# Nanobody substitutions against a cyclic nucleotide-binding domain-containing protein

The target is a cyclic nucleotide-binding domain-containing protein from Bdellovibrionales.

Target sequence: MYSLIKKQANDVVLTEGTLEPYIYIIKSGTLNAIKSHGRQTQVIAQLNPGDFVGEMAHLGSVKAHSASIVAAVDSELIQIDADKIFDVLAQNPIWLKALLKNLVKKIEVANNKQHPKFN

Starting nanobody, numbered sequentially along its chain: QVQLVESGGGLAQAGGSLRLSCAASGRTLSAVATAWFRQPPGKEREFVAAGMWYNGKTYYADSVKGRFTISRDNAKNTVYLQMNSLKPEDTAVYYCAALNGGYVDDPEDYDYWGQGTQVTVSS

Predicted complex (target, then binder):
């Protein structure tokens, strides 16, 4: 079961370094991905309607969100229990999960090339 | 396009308290950090306090640590500076600023600034 969640501008959706049981899809509005190190902080990506949020921590190699996700404007999100996604993957051929994990790994490699200072 | 407005400045006695407010008017895009800076008479602008609200971290200049507290009310889109145990050395124009990227204590990295509010602390 999924839920519709409303966020106001500046509301935190996900916190860097944590892992929550949810993945989100942006229905409307925009979100910013933000990283920090010490006193330095930076927006590293903007996320738009149709984008997934939080999936990388659940599907990728690092079991924690690599960035904080904050609503840039009033936004609506579809909240999905991450366990439902894994239930669906378990009901499908094993190659589907392998394909998704491979794509996530390729994205992780690409992101590290763009933001080496935050490694 | 600058949408930050400070208030709450004024006169205080040494040892007293003031609370400064910084309100964003209109629709303001999310800033990754907000801060207070101050400019004492005849001196350069100096860092006071900052918040990275999305991760809950706050930072203070050594001169105000333990006496000043920065906070935010996201529903009101307002940042506060609670100033306790005021000293004459706290006399300055206080500026609110918002940052989209960089170091939270470097005024050169801030994109948006308020017009300032005067705080005067008498002995």
């Amino acid at each position: 079961m999924y839920s519709l969640i409303k966020k106001q501008a500046n509301d935190v959706v996900l916190t860097e370094g944590t892992l929550e049981p949810y993945i989100y899809i942006i229905k409307s509005g925009t979100l910013n991905a933000i990283k920090s190190h010490g006193r330095q902080t930076q927006v590293i990506a903007q996320l738009n309607p149709g984008d997934f949020v939080g999936e990388m921590a659940h599907l990728g190699s690092v079991k924690a969100h690599s960035a904080s996700i904050v609503a840039a404007v009033d936004s609506e999100l579809i909240q999905i229990d991450a366990d439902k996604i894994f239930d669906v993957l378990a009901q499908n051929p094993i190659w589907l999960k392998a394909l998704l994990k491979n794509l996530v790994k390729k994205i992780e490699v690409a992101n590290n090339k763009q933001h080496p200072k935050f490694n | 396009q600058v949408q930050l407005v400070e208030s709450g400045g004024g006169l205080a006695q040494a040892g007293g308290s003031l609370r400064l407010s910084c309100a964003a008017s209109g629709r303001t895009l999310s800033a990754v950090a907000t801060a207070w800076f101050r400019q004492p008479p005849g001196k350069e602008r100096e860092f006071v306090a900052a918040g990275m609200w999305y991760n809950g971290k706050t930072y203070y200049a050594d001169s105000v640590k333990g006496r000043f507290t920065i906070s935010r009310d996201n529903a009101k889109n307002t940042v506060y500076l609670q100033m306790n145990s005021l000293k004459p050395e706290d006399t300055a124009v206080y500026y609110c600023a918002a940052l989209n990227g960089g170091y939270v204590d470097d005024p050169e990295d801030y994109d948006y600034w308020g017009q300032g509010t005067q705080v005067t602390v008498s002995s």

Every structure and every effect on binding described here comes from computation rather than experiment.

## Design 1: G102R

Q: The binder's G102, in CDR3, makes a backbone-to-backbone hydrogen bond with target T41. Is G102R predicted to outperform the starting design?

A: No, it underperforms by a wide margin, and the starting design remains the running best. The variant cannot be placed reliably on the target. Such close backbone pairing probably leaves little room for a side chain.

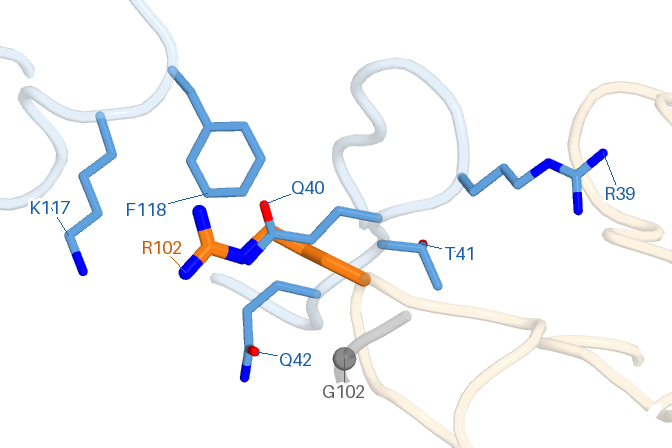
G102R laid onto the earlier pose near target R39, Q40, T41 and Q42, with the old side chain gray, the new one orange and target residues blue. Here and below, any dashes link polar atoms that lie close in one sampled model; the text goes by what most predictions agree on, which may be fewer bonds.

## Design 2: A31Y/L99F/D105Y

Q: The binder's A31, in CDR1, has no consistent target contact. In CDR3, L99 grazes target T41 and D105 forms a salt bridge with target R39. Is A31Y/L99F/D105Y neutral for predicted binding?

A: No, it is strongly detrimental and is discarded. No dependable pose emerges. Removing the charge that pairs with R39 is a plausible cause, but the three substitutions cannot be judged separately here.

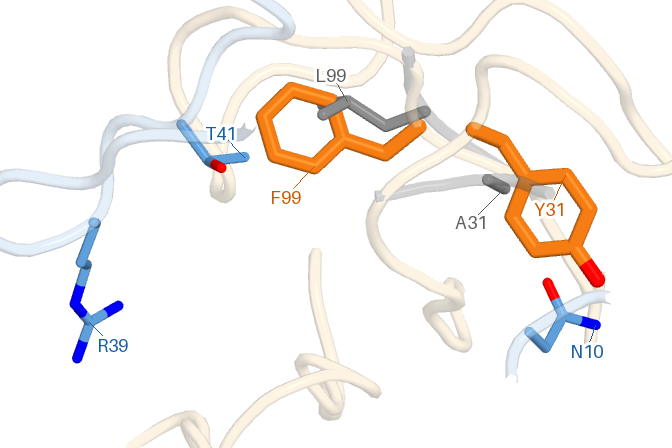
L99F and A31Y laid onto the earlier pose, with target N10, R39 and T41.

## Design 3: G102F

Q: Phenylalanine now replaces the binder glycine that pairs with target T41. Is G102F predicted to bind worse than the running best?

A: Yes, far worse, again without a trustworthy pose. A charged and an aromatic side chain both fail here, which suggests a problem of bulk, or a backbone shape that needs glycine.

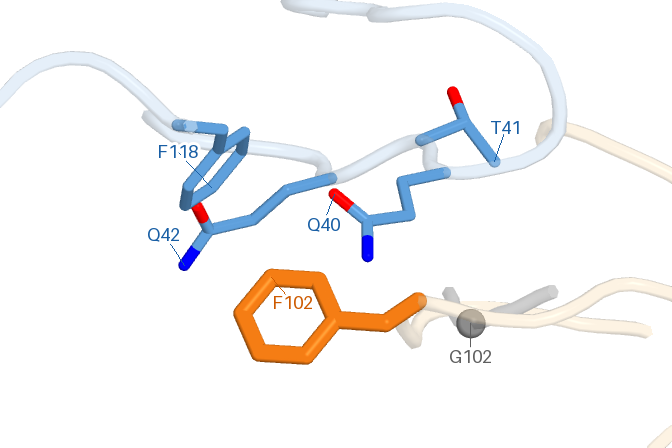
G102F beside target Q40, T41, Q42 and F118.

## Design 4: Y59L

Q: The binder's Y59, in CDR2, hydrogen-bonds to the backbone of target G38 and rests against R39. Is Y59L a predicted gain, loss or wash?

A: A loss, so tyrosine stays. The modelled placement is uncertain, but leucine has neither a hydroxyl to offer G38 nor a flat ring to lay against R39, and either absence could matter.

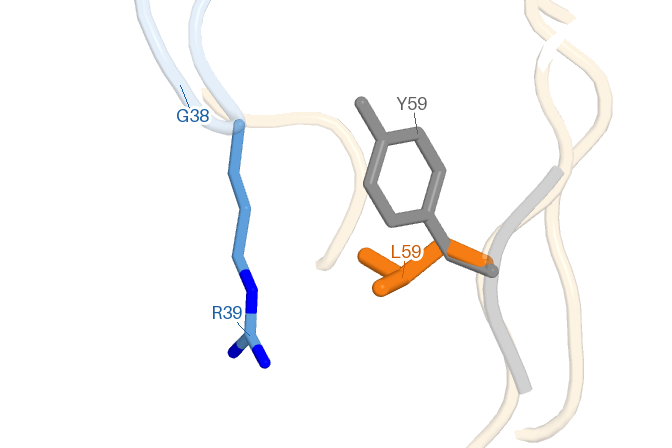
Y59L with target G38 and R39.

## Design 5: S30F

Q: The binder's S30, in CDR1, touches only target A72. Is S30F expected to outperform the running best?

A: Yes, by a large margin, and it becomes the running best. F30 lies across target N32, V70, A71 and A72, probably burying a largely nonpolar patch that serine is too small to cover. Binder A31 also gains a backbone hydrogen bond to target N10, while binder M52 loses touch with target R39.

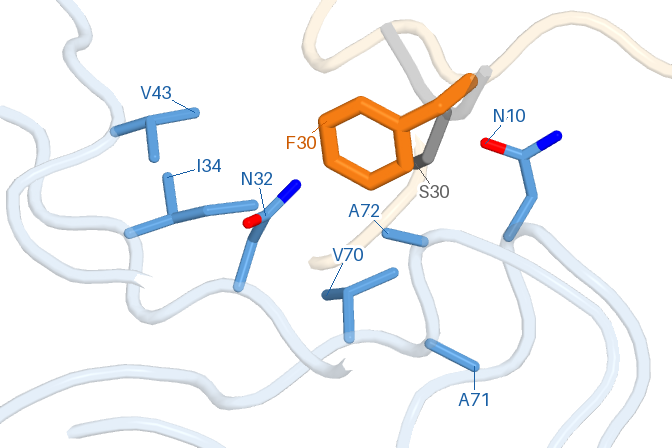
S30F among target N10, N32, I34, V43, V70, A71 and A72.

## Design 6: F30L

Q: The binder's F30 covers target N32, V70, A71 and A72. Is F30L a neutral change in predicted binding?

A: No, it is detrimental, and F30 is kept. Leucine reaches only A72. Binder T28 also loses its contact with target A9, and binder L29 its backbone hydrogen bond to target N10. Hydrophobicity alone seems insufficient: the broad ring may both fill the patch and position CDR1.

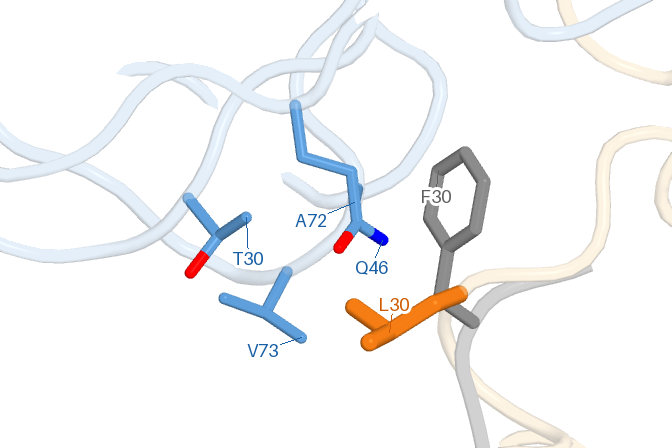
F30L, with the old binder laid onto the new pose near target T30, Q46, A72 and V73.

## Design 7: D105E

Q: The binder's D105 forms the salt bridge with target R39. Is the longer D105E predicted to bind worse than the running best?

A: No, they are comparable, and D105 stays. Glutamate keeps the salt bridge and also leans against R39, while contacts elsewhere shift without net benefit. The negative charge appears to matter more than the exact reach.

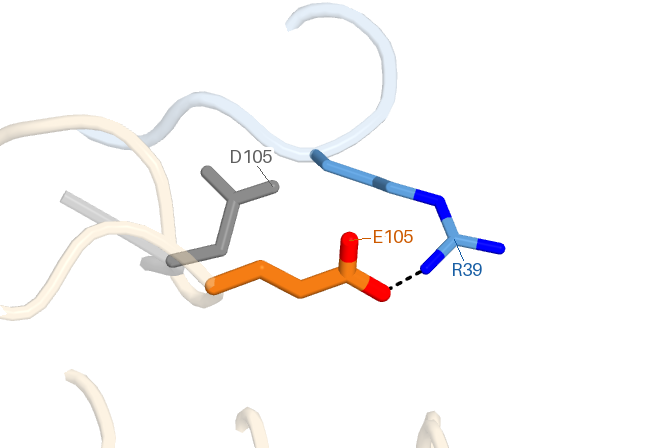
D105E with target R39.

## Design 8: A31D

Q: The binder's A31 now hydrogen-bonds through its backbone to target N10. Does A31D come out as a predicted gain, loss or wash?

A: A loss, so it is dropped. The backbone bond survives and binder M52 and Y54 even gain interactions, so the contacts do not explain the result. Possibly the carboxylate gives up water without finding a partner.

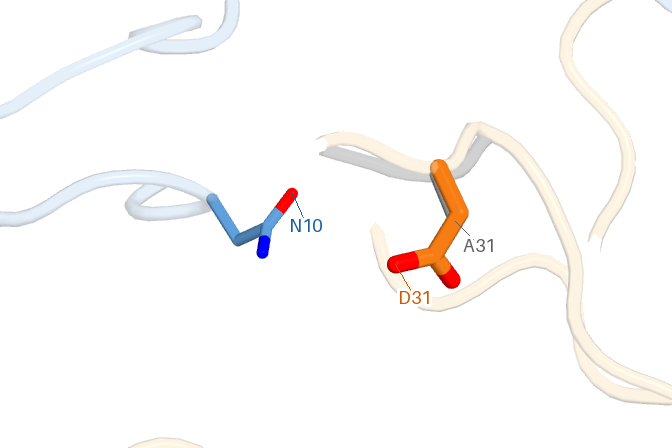
A31D with target N10.

## Design 9: A31Y

Q: Tyrosine, on its own this time, replaces the binder alanine whose backbone bonds to target N10. Is A31Y predicted to outperform the running best?

A: Yes, and it is carried forward alongside S30F. Y31 keeps the backbone bond and also nestles against N10, plausibly adding buried surface that alanine and aspartate cannot. Among other shifts, binder Y54 gains a backbone hydrogen bond to target T15 and loses a hydrogen bond to S36. Design 2 included this substitution too, so a failed combination need not condemn each member.

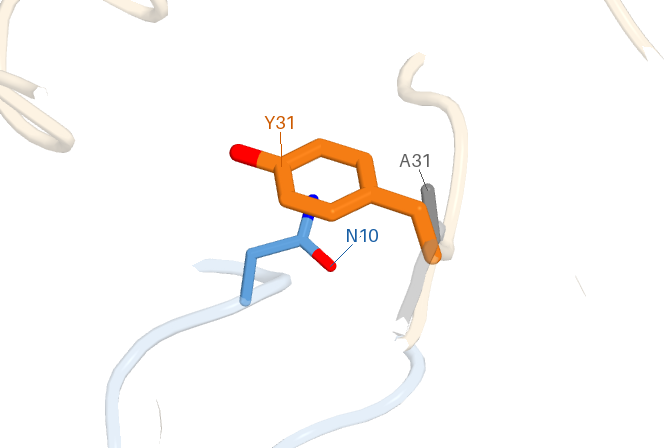
A31Y with target N10.

## Design 10: Y59W

Q: The binder's Y59 still bonds to the backbone of target G38 and lies against R39. Is Y59W neutral as far as predicted binding goes?

A: No, it is detrimental, and the running best stands. Tryptophan keeps the R39 contact but loses the G38 bond. Binder Y54 also loses its bond to target T15, and binder N55 its bond to target S36. Together with Y59L, this suggests that the tyrosine hydroxyl helps seat CDR2 in this background.

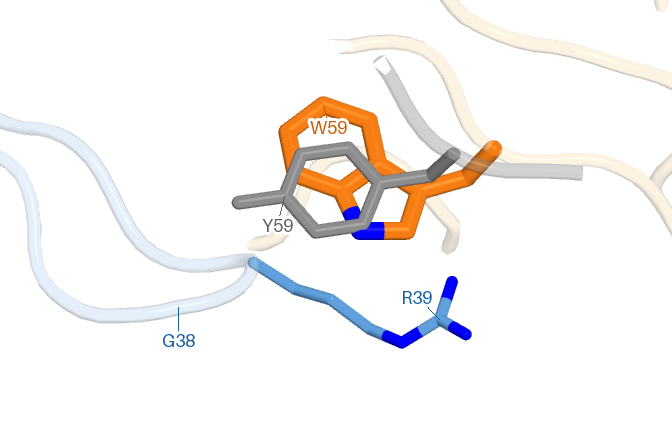
Y59W with target G38 and R39.

## Design 11: G101D

Q: The binder's G101, in CDR3, only brushes target T41. Is G101D expected to bind worse than the running best?

A: No, they are comparable, and it is not adopted. D101 contacts target Q42 and V43 and hydrogen-bonds to the V43 backbone. Losses elsewhere, including binder M52 against target T41 and binder Y54 against target V70, may offset this. Position 101 seems to have room that position 102 lacks.

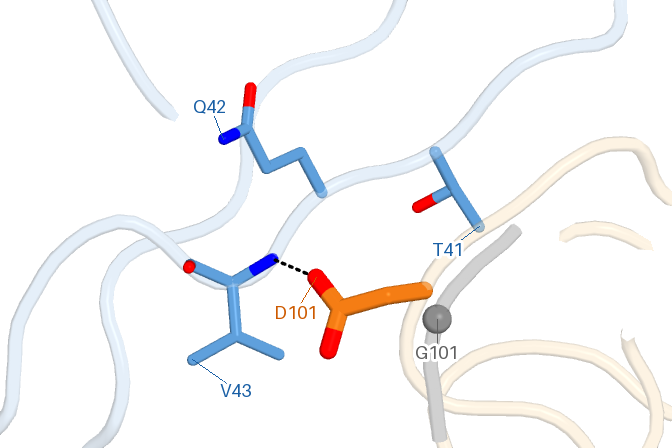
G101D with target T41, Q42 and V43.

## Design 12: Y54H/Y59W/G101D

Q: The binder's Y54, in CDR2, sits against target I34, S68 and V70 and hydrogen-bonds to T41 and, through its backbone, T15. Binder Y59 engages target G38 and R39, and binder G101 skims target T41. Is Y54H/Y59W/G101D a predicted gain, loss or wash?

A: A gain, and all three enter the running best. H54 keeps target T15, I34 and S68, gives up V70 and T41, and hydrogen-bonds to S36 and S68. W59 rests on target R39, while D101 touches target Q42 and bonds to the V43 backbone.

Histidine's compact, polar ring may suit the two serines. Since Y59W alone is a loss and G101D alone a wash, Y54H is a tempting explanation, but it is never tested alone and the three may depend on one another.

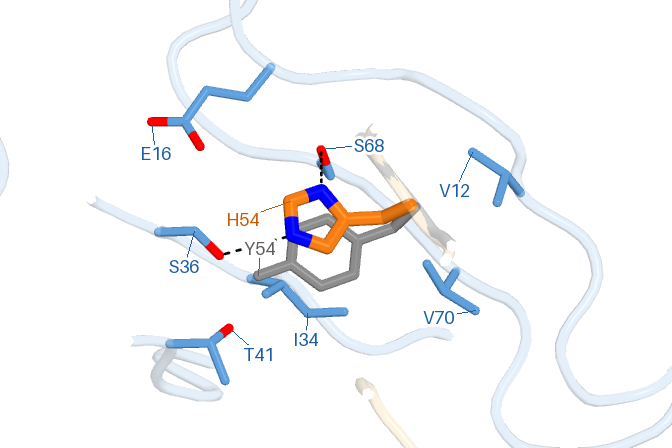
Y54H among target V12, E16, I34, S36, T41, S68 and V70.

## Design 13: F30S/V32I/V104A

Q: In CDR1, the binder's F30 covers target N32 and V70 through A72, and its V32 touches target I34 and T41. In CDR3, V104 lies against target R39 and pairs with its backbone. Is F30S/V32I/V104A predicted to outperform the running best?

A: No, it falls far short and is discarded. S30 touches only target A72, while I32 adds target V43. A104 keeps the backbone bond, but both it and binder Y103 lose their packing with target R39. Design 5 makes the missing phenylalanine a likely contributor, though the blame cannot be divided.

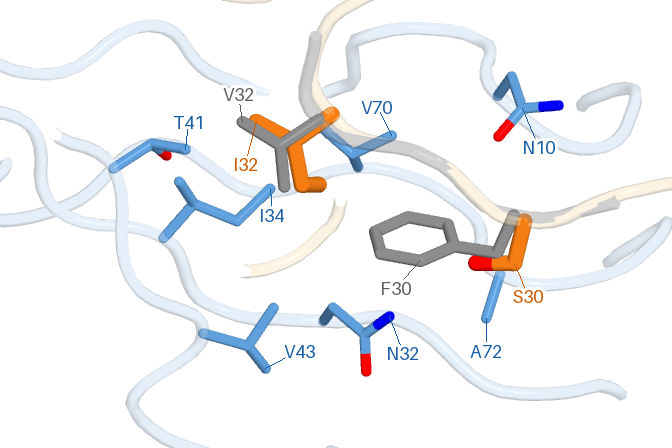
F30S and V32I with target N10, N32, I34, T41, V43, V70 and A72.

## Design 14: F30D

Q: Aspartate alone now replaces the binder ring that spans target N32, V70, A71 and A72. Is F30D neutral for predicted binding?

A: No, it is severely detrimental, and F30 stays. D30 hydrogen-bonds to target N32 and touches A72 but leaves V70 and A71. Binder Y31 loses its hold on target N10, and binder H54 its bond to target T15. A polar bond appears to be poor compensation for uncovering this patch.

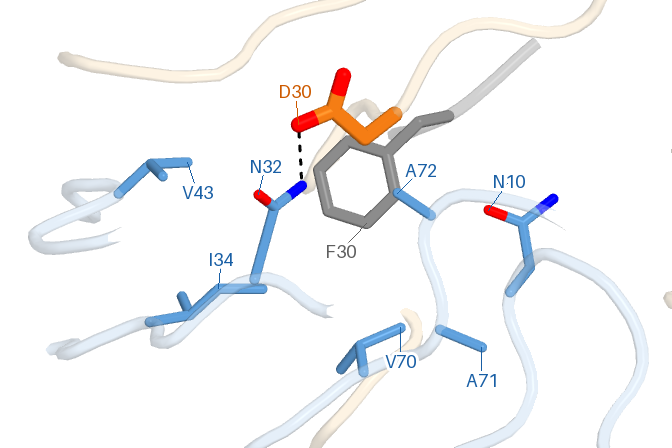
F30D among target N10, N32, I34, V43, V70, A71 and A72.

## Design 15: M52L

Q: The binder's M52, in CDR2, touches target S36 and T41. Is M52L predicted to bind worse than the running best?

A: No, they are comparable, and methionine is retained. Leucine keeps T41 and loses S36, suggesting that the S36 contact contributes little and that either nonpolar side chain serves.

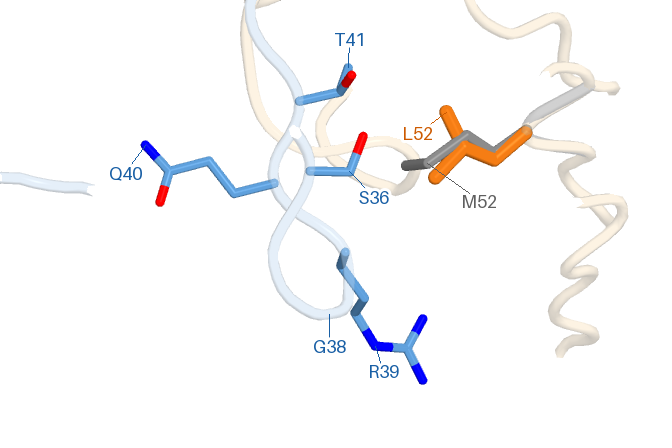
M52L near target S36, G38, R39, Q40 and T41.

## What the predictions favor

The overall best is design 12, which carries S30F/A31Y/Y54H/Y59W/G101D. It has a confidently modelled interface and is predicted to bind far better than the start.

Final sequence: QVQLVESGGGLAQAGGSLRLSCAASGRTLFYVATAWFRQPPGKEREFVAAGMWHNGKTWYADSVKGRFTISRDNAKNTVYLQMNSLKPEDTAVYYCAALNDGYVDDPEDYDYWGQGTQVTVSS

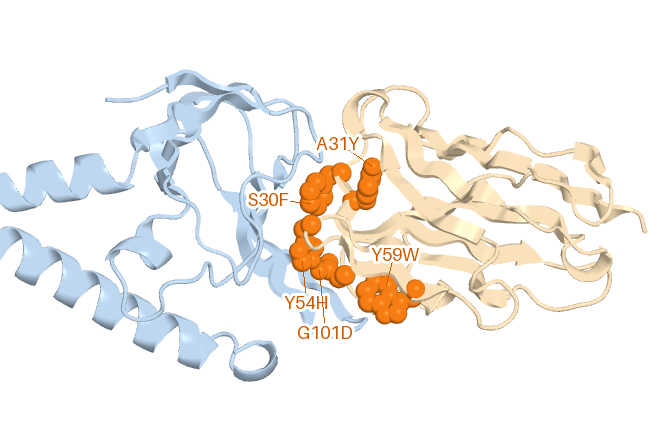
The final complex, with the target pale blue, the binder pale orange and the side chains that differ from the start as orange spheres.

In CDR1, the predictions favor phenylalanine at binder position 30, spread over target N32, V70, A71 and A72, and tyrosine at 31 against target N10. Binder L29 and the framework residues R72 and N74 add hydrogen bonds along target Q8 to D11, though their importance is untested.

In CDR3, they favor glycine at 102, which with binder V104 pairs backbones with target T41 and R39, and either acidic residue at 105 facing target R39.

In CDR2, they accept methionine or leucine at 52. They favor histidine at 54, between target S36 and S68, with the caveat that it is seen only alongside binder W59 and D101. Outside that combination, tyrosine is preferred at 59 for target G38 and R39.

The binder substitutions to avoid are bulky side chains at 102, serine, leucine or aspartate at 30, aspartate at 31 and leucine at 59.